# Mutating a minibinder against a Rhodococcus AraC family regulator

The target is an AraC family transcriptional regulator from Rhodococcus, possibly a single domain of it.

Target sequence: MTFTVVKAEPCLVGGFVVPGAEPGVFGESGDLTDFTLERLRLRKIRDLMAVFTCHPRVGWSAVFGYRLDDPDDLETGDSMIRVGERYAARFVPDGPSPDLYKDLWRQVEMAEKEGVINRAYTQELAVIPERGEPVLYISVV

Starting binder, 63 residues: MSSKEELLKKLYSAFRYGVKQESGDEKLVKQIDSGEVNKKGVSPYVKALLNTFLYNLKEIKKL

Predicted starting complex, target first:
């Protein structure tokens, strides 16, 4: 389990909105999310981003897309979501795995169960680069 | 992987729920069923939901 608590900088993410896309949920319940990600990858996006937002009355939703440096670069029809400055546990892969992204979410689950992080349940950010390893930013209290 | 039919069912179910929860607008929810969605006068987040719905609908139909 490998994480560091950081003061994460704000960013803008543009892309597709998927209601009910709960972070860290895999298998058959993620079929619509997986389909959306496959279509997004066809757009020549180098670094995929996922922003999971917890809505107190509704539950989770996600924006899957790309980093925006300029709001005017948003593609027509896409959504834009802001991830604000916050304290986050930055999780990185801690060994080889057939699925590094899924393993990062296991690390988050274990860290919370062991009480070494206190999740805020506001926004979570996943960065999935074309080259290199994925990173999770998990908002903490 | 889900079949085309299963993906369509999940698409309609998820986006009906999302639009209903965010807007409370039953007329807008009914527009999802028809696939003829009017995006005027909706919040930016609801507009993004509708845009994602229409894009996924188009892509799933290509399967």
């Amino acid at each position: 389990m490998t994480f560091t608590v950081v003061k994460a900088e704000p960013c803008l993410v543009g892309g597709f909105v998927v209601p009910g896309a709960e972070p860290g949920v895999f298998g058959e319940s993620g079929d619509l999310t997986d389909f959306t990600l496959e279509r997004l990858r066809l757009r020549k996006i180098r670094d995929l981003m996922a922003v999971f937002t917890c809505h107190p009355r509704v539950g989770w939703s996600a924006v899957f897309g790309y980093r925006l440096d300029d709001p005017d670069d948003l593609e027509t029809g896409d959504s834009m979501i802001r991830v604000g400055e916050r304290y986050a546990a930055r999780f990185v892969p801690d060994g080889p795995s057939p699925d590094l992204y899924k393993d990062l979410w296991r690390q988050v689950e274990m860290a919370e169960k062991e009480g070494v992080i206190n999740r805020a349940y506001t926004q979570e950010l996943a960065v999935i680069p074309e080259r290199g390893e994925p990173v999770l930013y998990i908002s903490v209290v | 992987m889900s079949s085309k039919e299963e993906l369509l069912k999940k698409l309609y179910s998820a986006f009906r729920y999302g639009v209903k929860q965010e807007s409370g607008d039953e007329k807008l929810v009914k527009q999802i069923d028809s696939g003829e969605v009017n995006k005027k006068g909706v919040s930016p987040y609801v507009k993004a939901l509708l845009n994602t719905f229409l894009y996924n609908l188009k892509e799933i139909k290509k399967l």

The site on the target spans a helical face, from Glu28 to Arg39, and neighboring strands that include Phe16 to Pro19 and Val58 to Ser61. All structures and effects here are computed predictions of the interface, not measurements.

Each mutant is built on, and compared with, the best design so far, called the parent. The first parent is the starting binder, which cannot be placed reliably on the target.

## 1. Leucine 11 to phenylalanine, leucine 63 to lysine

Binder Leu11 lies in helix 1 and Leu63 ends the chain; neither has assignable contacts. The mutant is a poorer predicted binder and is dropped. Its placement is also uncertain, so contacts offer no explanation.

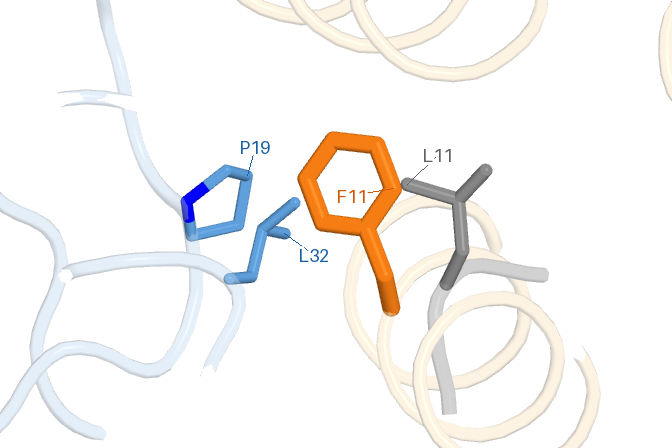
Leucine 11 to phenylalanine, with the parent overlaid on the mutant's pose: old side chain gray, new one orange, and target Pro19 and Leu32 blue. Dashes in these pictures mark polar contacts in a single prediction; a bond that most other predictions lack is treated as absent in the text.

## 2. Glutamate 22 to aspartate, leucine 63 to phenylalanine

An acid in helix 1 shortens and the last residue becomes aromatic, both without known target partners. The pair is predicted to be deleterious. No dependable pose emerges to show why, and the parent stays.

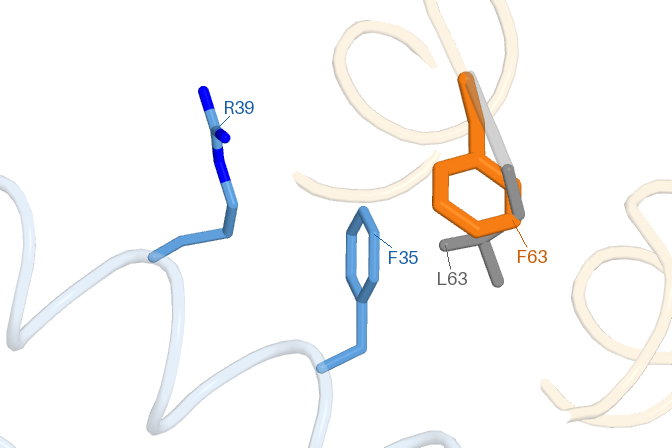
Leucine 63 to phenylalanine, with target Phe35 and Arg39.

## 3. Serine 2 to proline, glutamine 21 to asparagine

Binder Ser2, in the opening loop, and Gln21, in helix 1, have no defined contacts. These mutations are predicted to be neutral and are not kept. The binding mode remains unresolved.

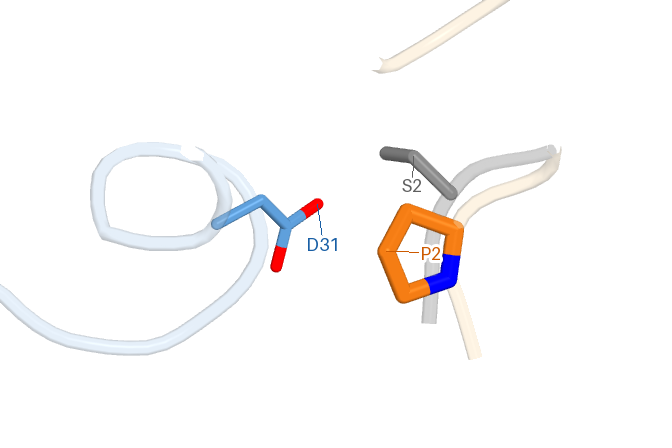
Serine 2 to proline, with target Asp31.

## 4. Asparagine 56 to glutamine, leucine 63 to alanine

An amide in helix 3 lengthens and the terminal side chain shrinks; what either originally touches is unknown. Predicted binding is about the same, with the pose still unsettled, so the parent stands.

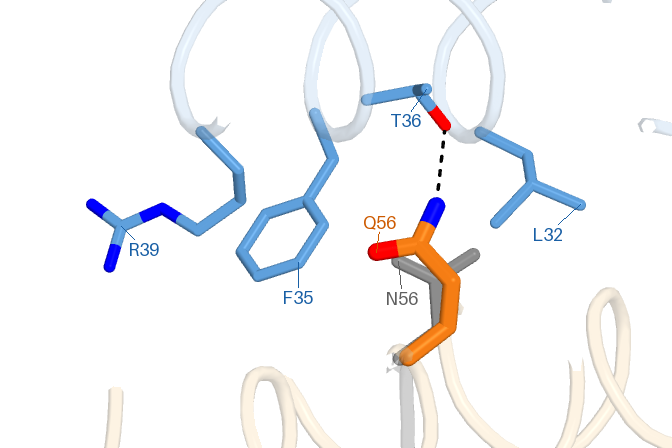
Asparagine 56 to glutamine, with target Leu32, Phe35, Thr36 and Arg39.

## 5. Leucine 11 to glycine, glutamate 59 to arginine

Helix 1 loses a side chain and helix 3 has a charge reversed, at positions with undetermined contacts. The result is a poorer predicted binder, which is set aside. Glycine may destabilize the helix, but there is no trustworthy complex to inspect.

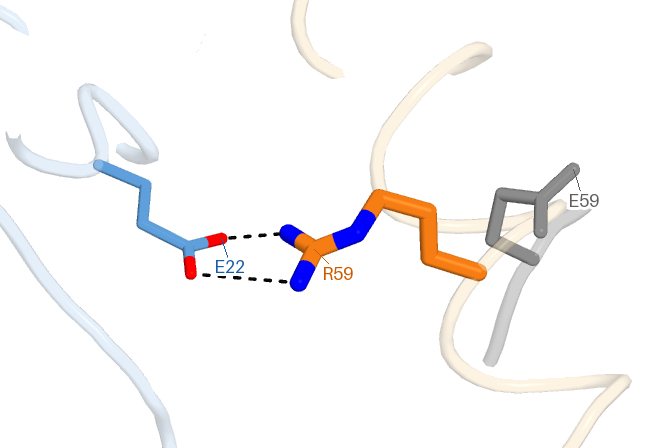
Glutamate 59 to arginine, with target Glu22 and the parent overlaid on the mutant's pose.

## 6. Alanine 14 to serine, leucine 49 to alanine

Binder Ala14 is in helix 1 and Leu49 in helix 3, neither with established partners. The pair is predicted to be beneficial, and this mutant becomes the parent.

A defined pose now appears. Binder Ser14 hydrogen bonds to the backbone of target Pro19, while binder Ala49 rests against the same proline. The smaller side chain may let the helices approach closely enough for the hydroxyl to reach, though the two contributions cannot be separated.

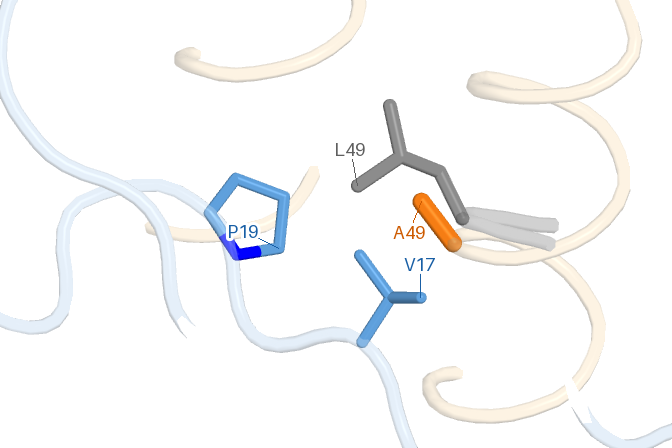
Leucine 49 to alanine, with target Val17 and Pro19.

## 7. Alanine 48 to aspartate, asparagine 56 to lysine

In helix 3, Ala48 touches target Val17, and Asn56 lies against target Phe35 and hydrogen bonds to Thr36. The mutations are predicted to be strongly deleterious and are discarded. The pose becomes unreliable, plausibly because both push charge against hydrophobic surface and one removes a hydrogen-bonding amide.

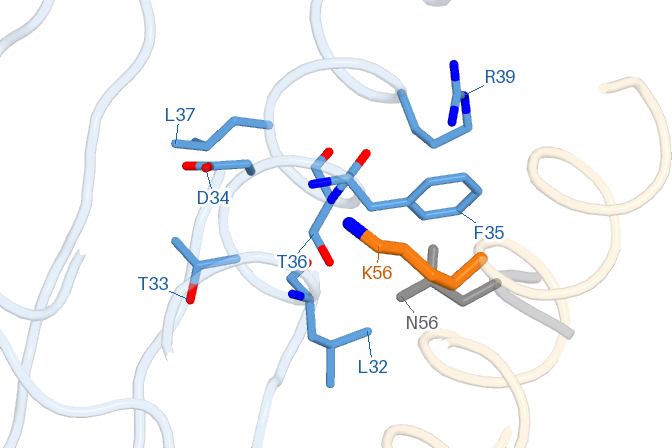
Asparagine 56 to lysine, overlaid on the parent's pose, with target Leu32, Phe35, Thr36 and Arg39.

## 8. Leucine 7 to methionine, threonine 52 to serine

Leu7 in helix 1 contacts target Asp31 and Phe35. Thr52 in helix 3 sits on target Phe16 and Val17, hydrogen bonding to the latter's backbone. This is a much poorer predicted binder, with no clear placement, and the parent stays. Serine retains the hydroxyl, so threonine's methyl group, leucine's branched shape or both may matter.

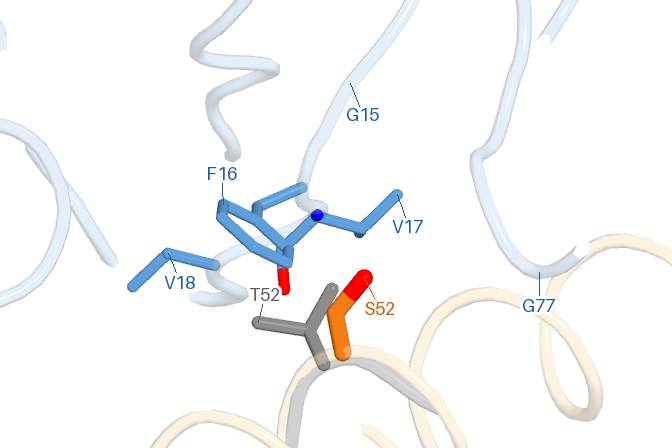
Threonine 52 to serine, overlaid on the parent's pose, with target Phe16, Val17 and Val18.

## 9. Methionine 1 to phenylalanine, serine 14 to valine

Binder Met1 only grazes target Asp31, while Ser14 bonds to the backbone of target Pro19. Predicted binding is far poorer, and the mutant is dropped. It has no settled pose, perhaps because valine adds bulk and cannot make that hydrogen bond, although the phenylalanine may contribute.

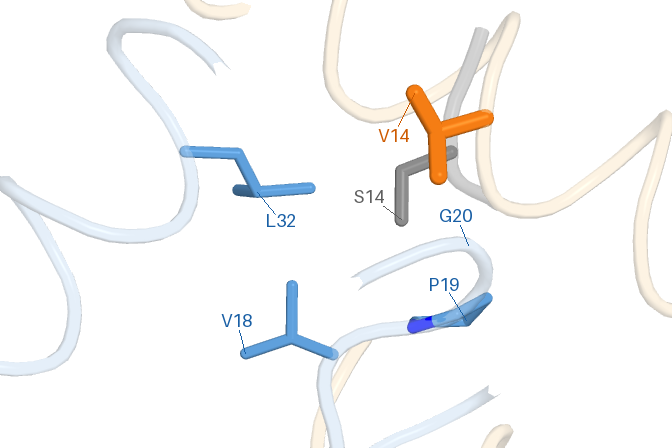
Serine 14 to valine, with target Val18, Pro19, Gly20 and Leu32.

## 10. Leucine 7 to methionine, glutamate 59 to valine

Binder Leu7 meets target Asp31 and Phe35, and Glu59 lies along target Phe35 and Arg39. The pair is predicted to be highly deleterious and is not kept. Confidence in the pose disappears. Valine lacks the reach and charge that suit an arginine neighbor, but the methionine, shared with mutant 8, is also suspect.

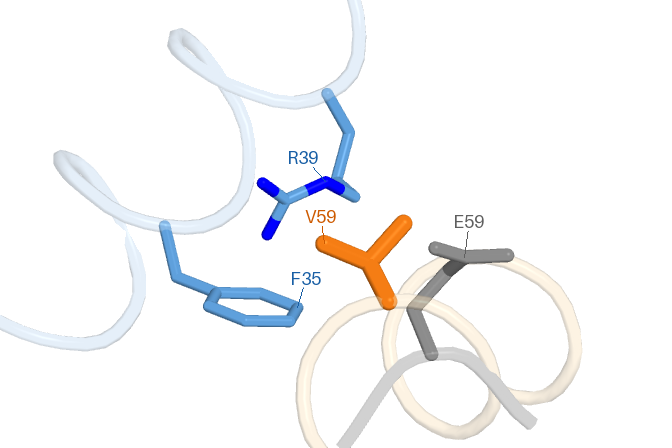
Glutamate 59 to valine, overlaid on the parent's pose, with target Phe35 and Arg39.

## 11. Glutamine 21 to glutamate, glutamate 22 to aspartate

In helix 1, Gln21 leans on target Val58, and Glu22 has no consistent partner. The mutant is a better predicted binder, and both mutations carry forward.

Binder Glu21 keeps the Val58 contact and adds a hydrogen bond to target His55, while binder Tyr17 gains one to the backbone of target Gly59. These bonds may explain the gain, though an indirect effect of Asp22 is possible.

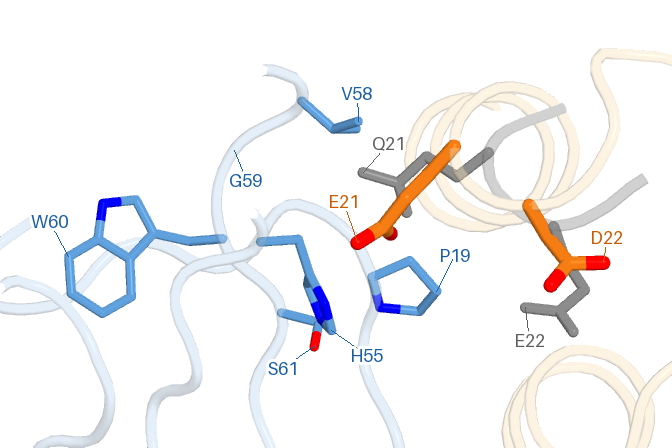
Glutamine 21 to glutamate and glutamate 22 to aspartate, with target His55, Val58 and Gly59.

## 12. Leucine 11 to phenylalanine, glutamate 59 to tyrosine

Binder Leu11 packs against target Leu32, and Glu59 against target Phe35 and Arg39. The two aromatics are predicted to be strongly deleterious, leaving the parent in place. No reliable complex forms; the rings may crowd the target helix, and the acid beside its arginine is gone.

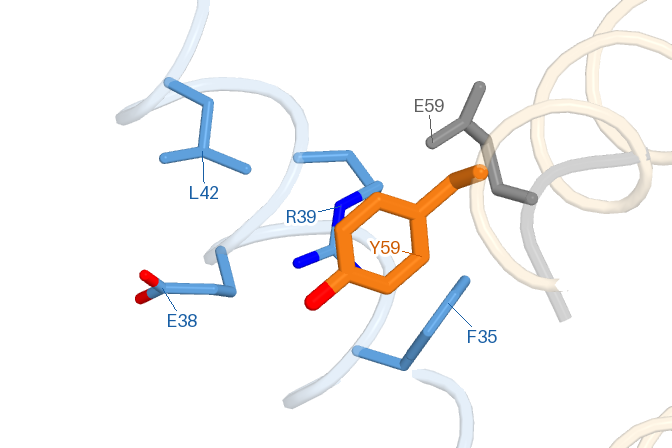
Glutamate 59 to tyrosine, overlaid on the parent's pose, with target Phe35, Glu38, Arg39 and Leu42.

## 13. Leucine 11 to valine, isoleucine 60 to phenylalanine

Binder Leu11 touches target Leu32, and Ile60 in helix 3 touches target Phe35. A far poorer predicted binder results and is discarded. Its position is uncertain even though both residues stay hydrophobic, suggesting that shape matters: valine may fall short, or phenylalanine may not fit.

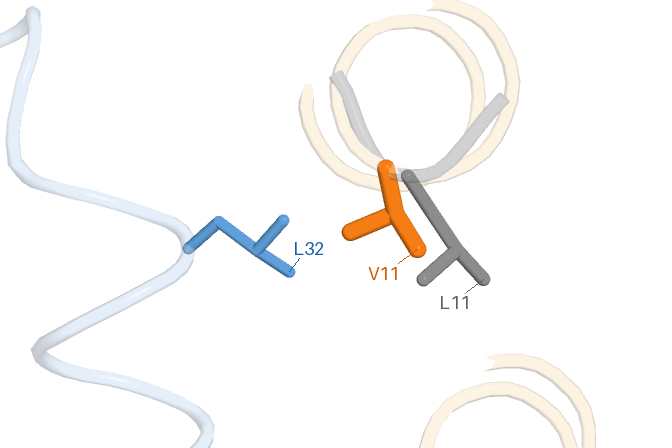
Leucine 11 to valine, overlaid on the parent's pose, with target Leu32.

## 14. Glutamate 21 to valine, tyrosine 45 to tryptophan

Binder Glu21 contacts target His55 and Val58, while Tyr45 in helix 3 covers target Val17. The change is predicted to be severely deleterious and is not retained. The binder loses its defined placement, possibly because valine is too short and nonpolar or tryptophan too bulky.

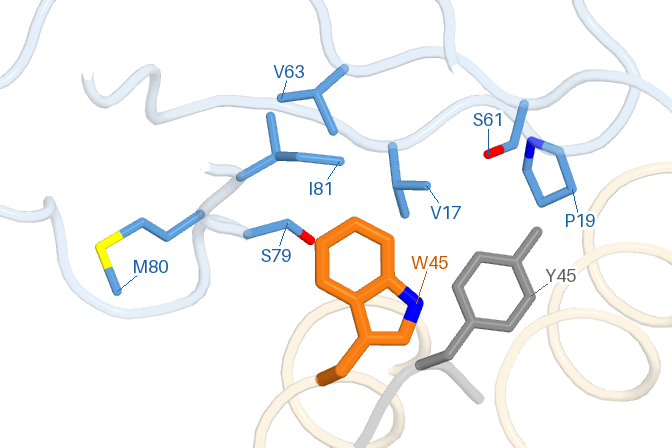
Tyrosine 45 to tryptophan, with target Val17, Pro19, Ser61 and Ser79.

## 15. Lysine 10 to alanine, phenylalanine 15 to isoleucine

In helix 1, Lys10 forms a salt bridge with target Asp31 and a hydrogen bond to the backbone of target Glu28. Binder Phe15 makes no lasting target contact. The mutant is a much better predicted binder and becomes the parent.

Ala10 merely brushes target Leu32, and Ile15 has no steady partner, so the new contacts do not explain the gain. Alanine may stabilize the helix or relieve crowding, or isoleucine may improve the binder's internal packing.

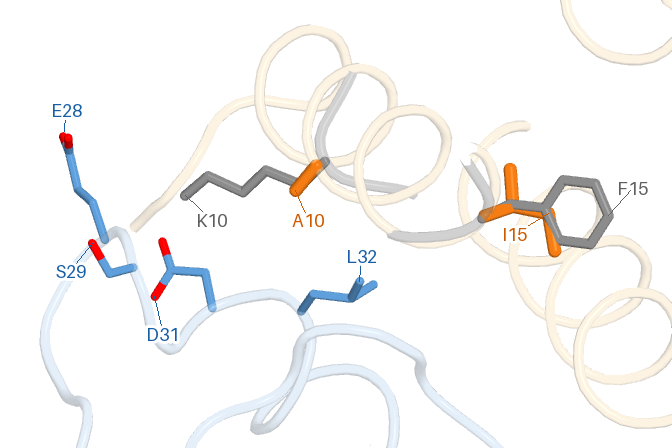
Lysine 10 to alanine and phenylalanine 15 to isoleucine, with target Glu28, Asp31 and Leu32.

## 16. Glutamate 21 to phenylalanine, alanine 49 to methionine

In this parent, Glu21 touches only target Val58, and Ala49 sits on target Pro19. Enlarging both is predicted to be strongly deleterious, and the parent stays.

Phe21 finds no stable contact, and Met49 meets target Val17 instead. The binder shifts, and its Ser2 loses both hydrogen bonds and its packing with target Asp31. Together with mutant 6, this suggests little room at position 49.

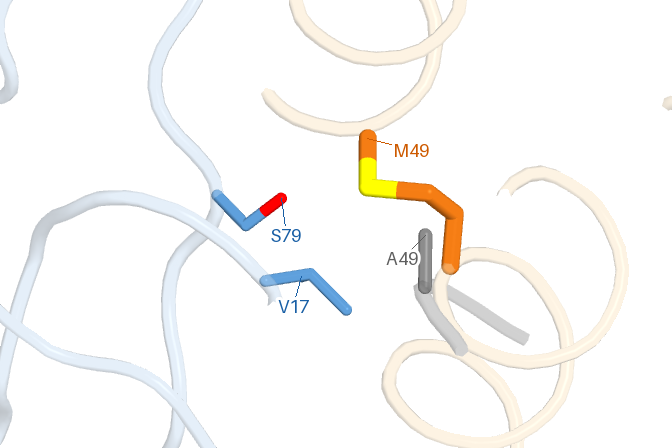
Alanine 49 to methionine, with target Val17 and Ser79 and the parent overlaid on the mutant's pose.

## 17. Methionine 1 to glutamate, tyrosine 45 to serine

Binder Met1 lightly touches target Asp31, and Tyr45 lies over target Val17 and Ser61. This much poorer predicted binder is dropped. It cannot be placed with confidence, which could reflect lost aromatic packing, repulsion between the new glutamate and Asp31, or both.

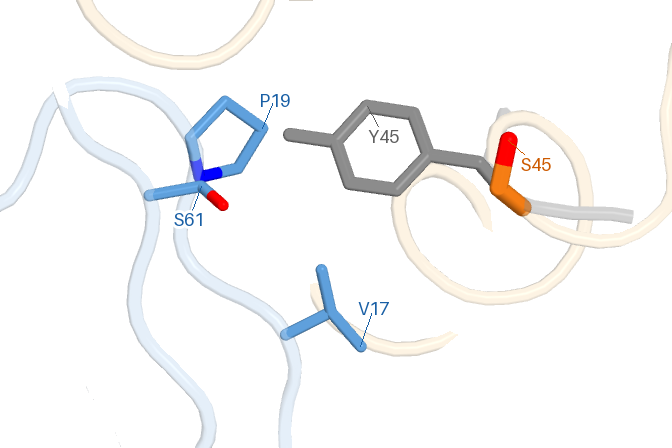
Tyrosine 45 to serine, overlaid on the parent's pose, with target Val17, Pro19 and Ser61.

## 18. Serine 2 to glutamine, tyrosine 17 to tryptophan

Binder Ser2 hydrogen bonds to target Asp31. Tyr17 in helix 1 covers target Pro19, Gly20 and Val58 and bonds to the backbones of Val58 and Gly59. The pair is predicted to be deleterious and is not kept.

Gln2 preserves the Asp31 contacts and adds a bond to the backbone of target Glu28. Trp17 loses tyrosine's hydrogen bonds but extends its packing to target Gly59 and Trp60. The contacts give no clear cause; the larger ring or the more flexible glutamine may carry a cost.

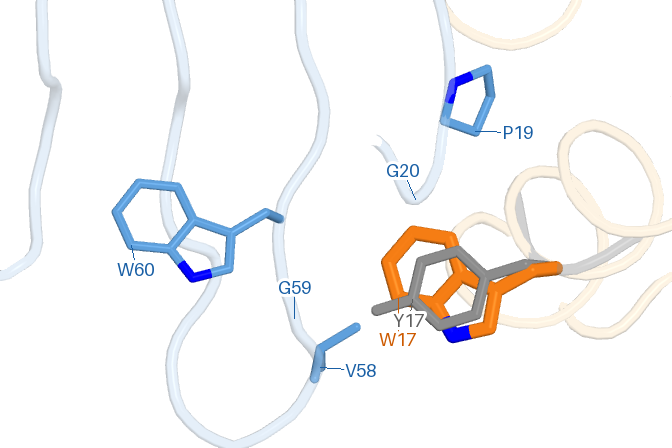
Tyrosine 17 to tryptophan, with target Pro19, Gly20, Val58, Gly59 and Trp60.

## 19. Glutamate 6 to aspartate, tyrosine 17 to phenylalanine

Glu6 in helix 1 sits near the like-charged target Glu28, and binder Tyr17 has the same packing and backbone bonds as before. The mutations are predicted to be neutral, so the parent is retained.

Asp6 remains close to Glu28. Phe17 contacts target Pro19, Gly20, Val58 and Gly59 without hydrogen bonding, and binder Glu21 gains packing with target His55. The ring therefore seems more important than its hydroxyl, unless the other changes compensate.

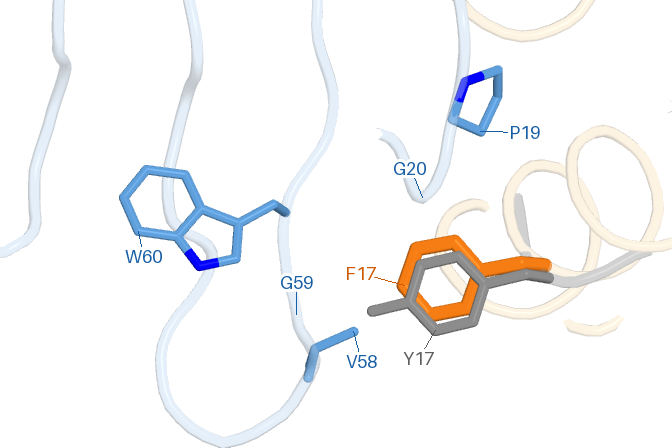
Tyrosine 17 to phenylalanine, with target Pro19, Gly20, Val58, Gly59 and Trp60.

## What this target wants from a binder

The best design is mutant 15, a far better predicted binder than the start, with a confidently modelled interface. It carries the mutations to Ala10, Ser14, Ile15, Glu21, Asp22 and Ala49.

Final sequence: MSSKEELLKALYSSIRYGVKEDSGDEKLVKQIDSGEVNKKGVSPYVKAALNTFLYNLKEIKKL

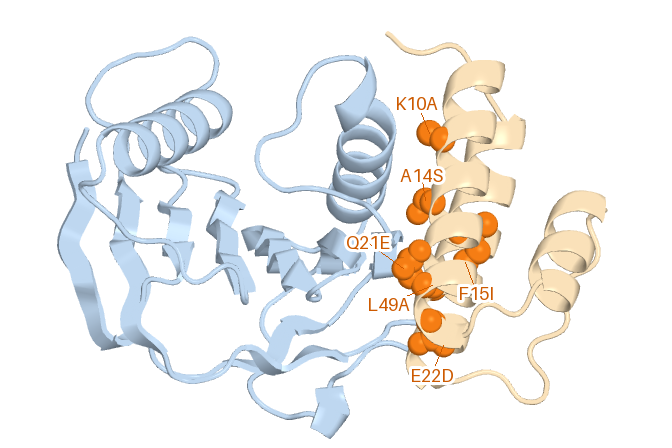
The final complex, with the target pale blue, the binder pale orange and side chains that differ from the start as orange spheres.

Over the target's strands, the predictions favor small residues flanked by aromatic rings. Binder Ala48 and Ala49 fit against target Val17 and Pro19, whose backbones hydrogen bond with binder Thr52 and Ser14, respectively. Beside them, the binder does best with tyrosine at 45 and tyrosine or phenylalanine at 17, with Glu21 reaching target Val58.

Along the target's helix, they favor branched aliphatic side chains: binder Leu11 on target Leu32, and binder Leu7, Ile60 and Leu63 around target Phe35. Polar contacts border this patch, with binder Ser2 and Asn56 bonding to target Asp31 and Thr36, and binder Glu59 forming a salt bridge with target Arg39. A salt bridge from position 10 appears dispensable.

Because the mutations come in pairs, preferences at single positions remain inferences. With that caution, the predictions argue against bulk at binder position 49, charge at 48 and 56, valine at 14, and changes in size or shape at 7, 11, 45, 52, 59 and 60.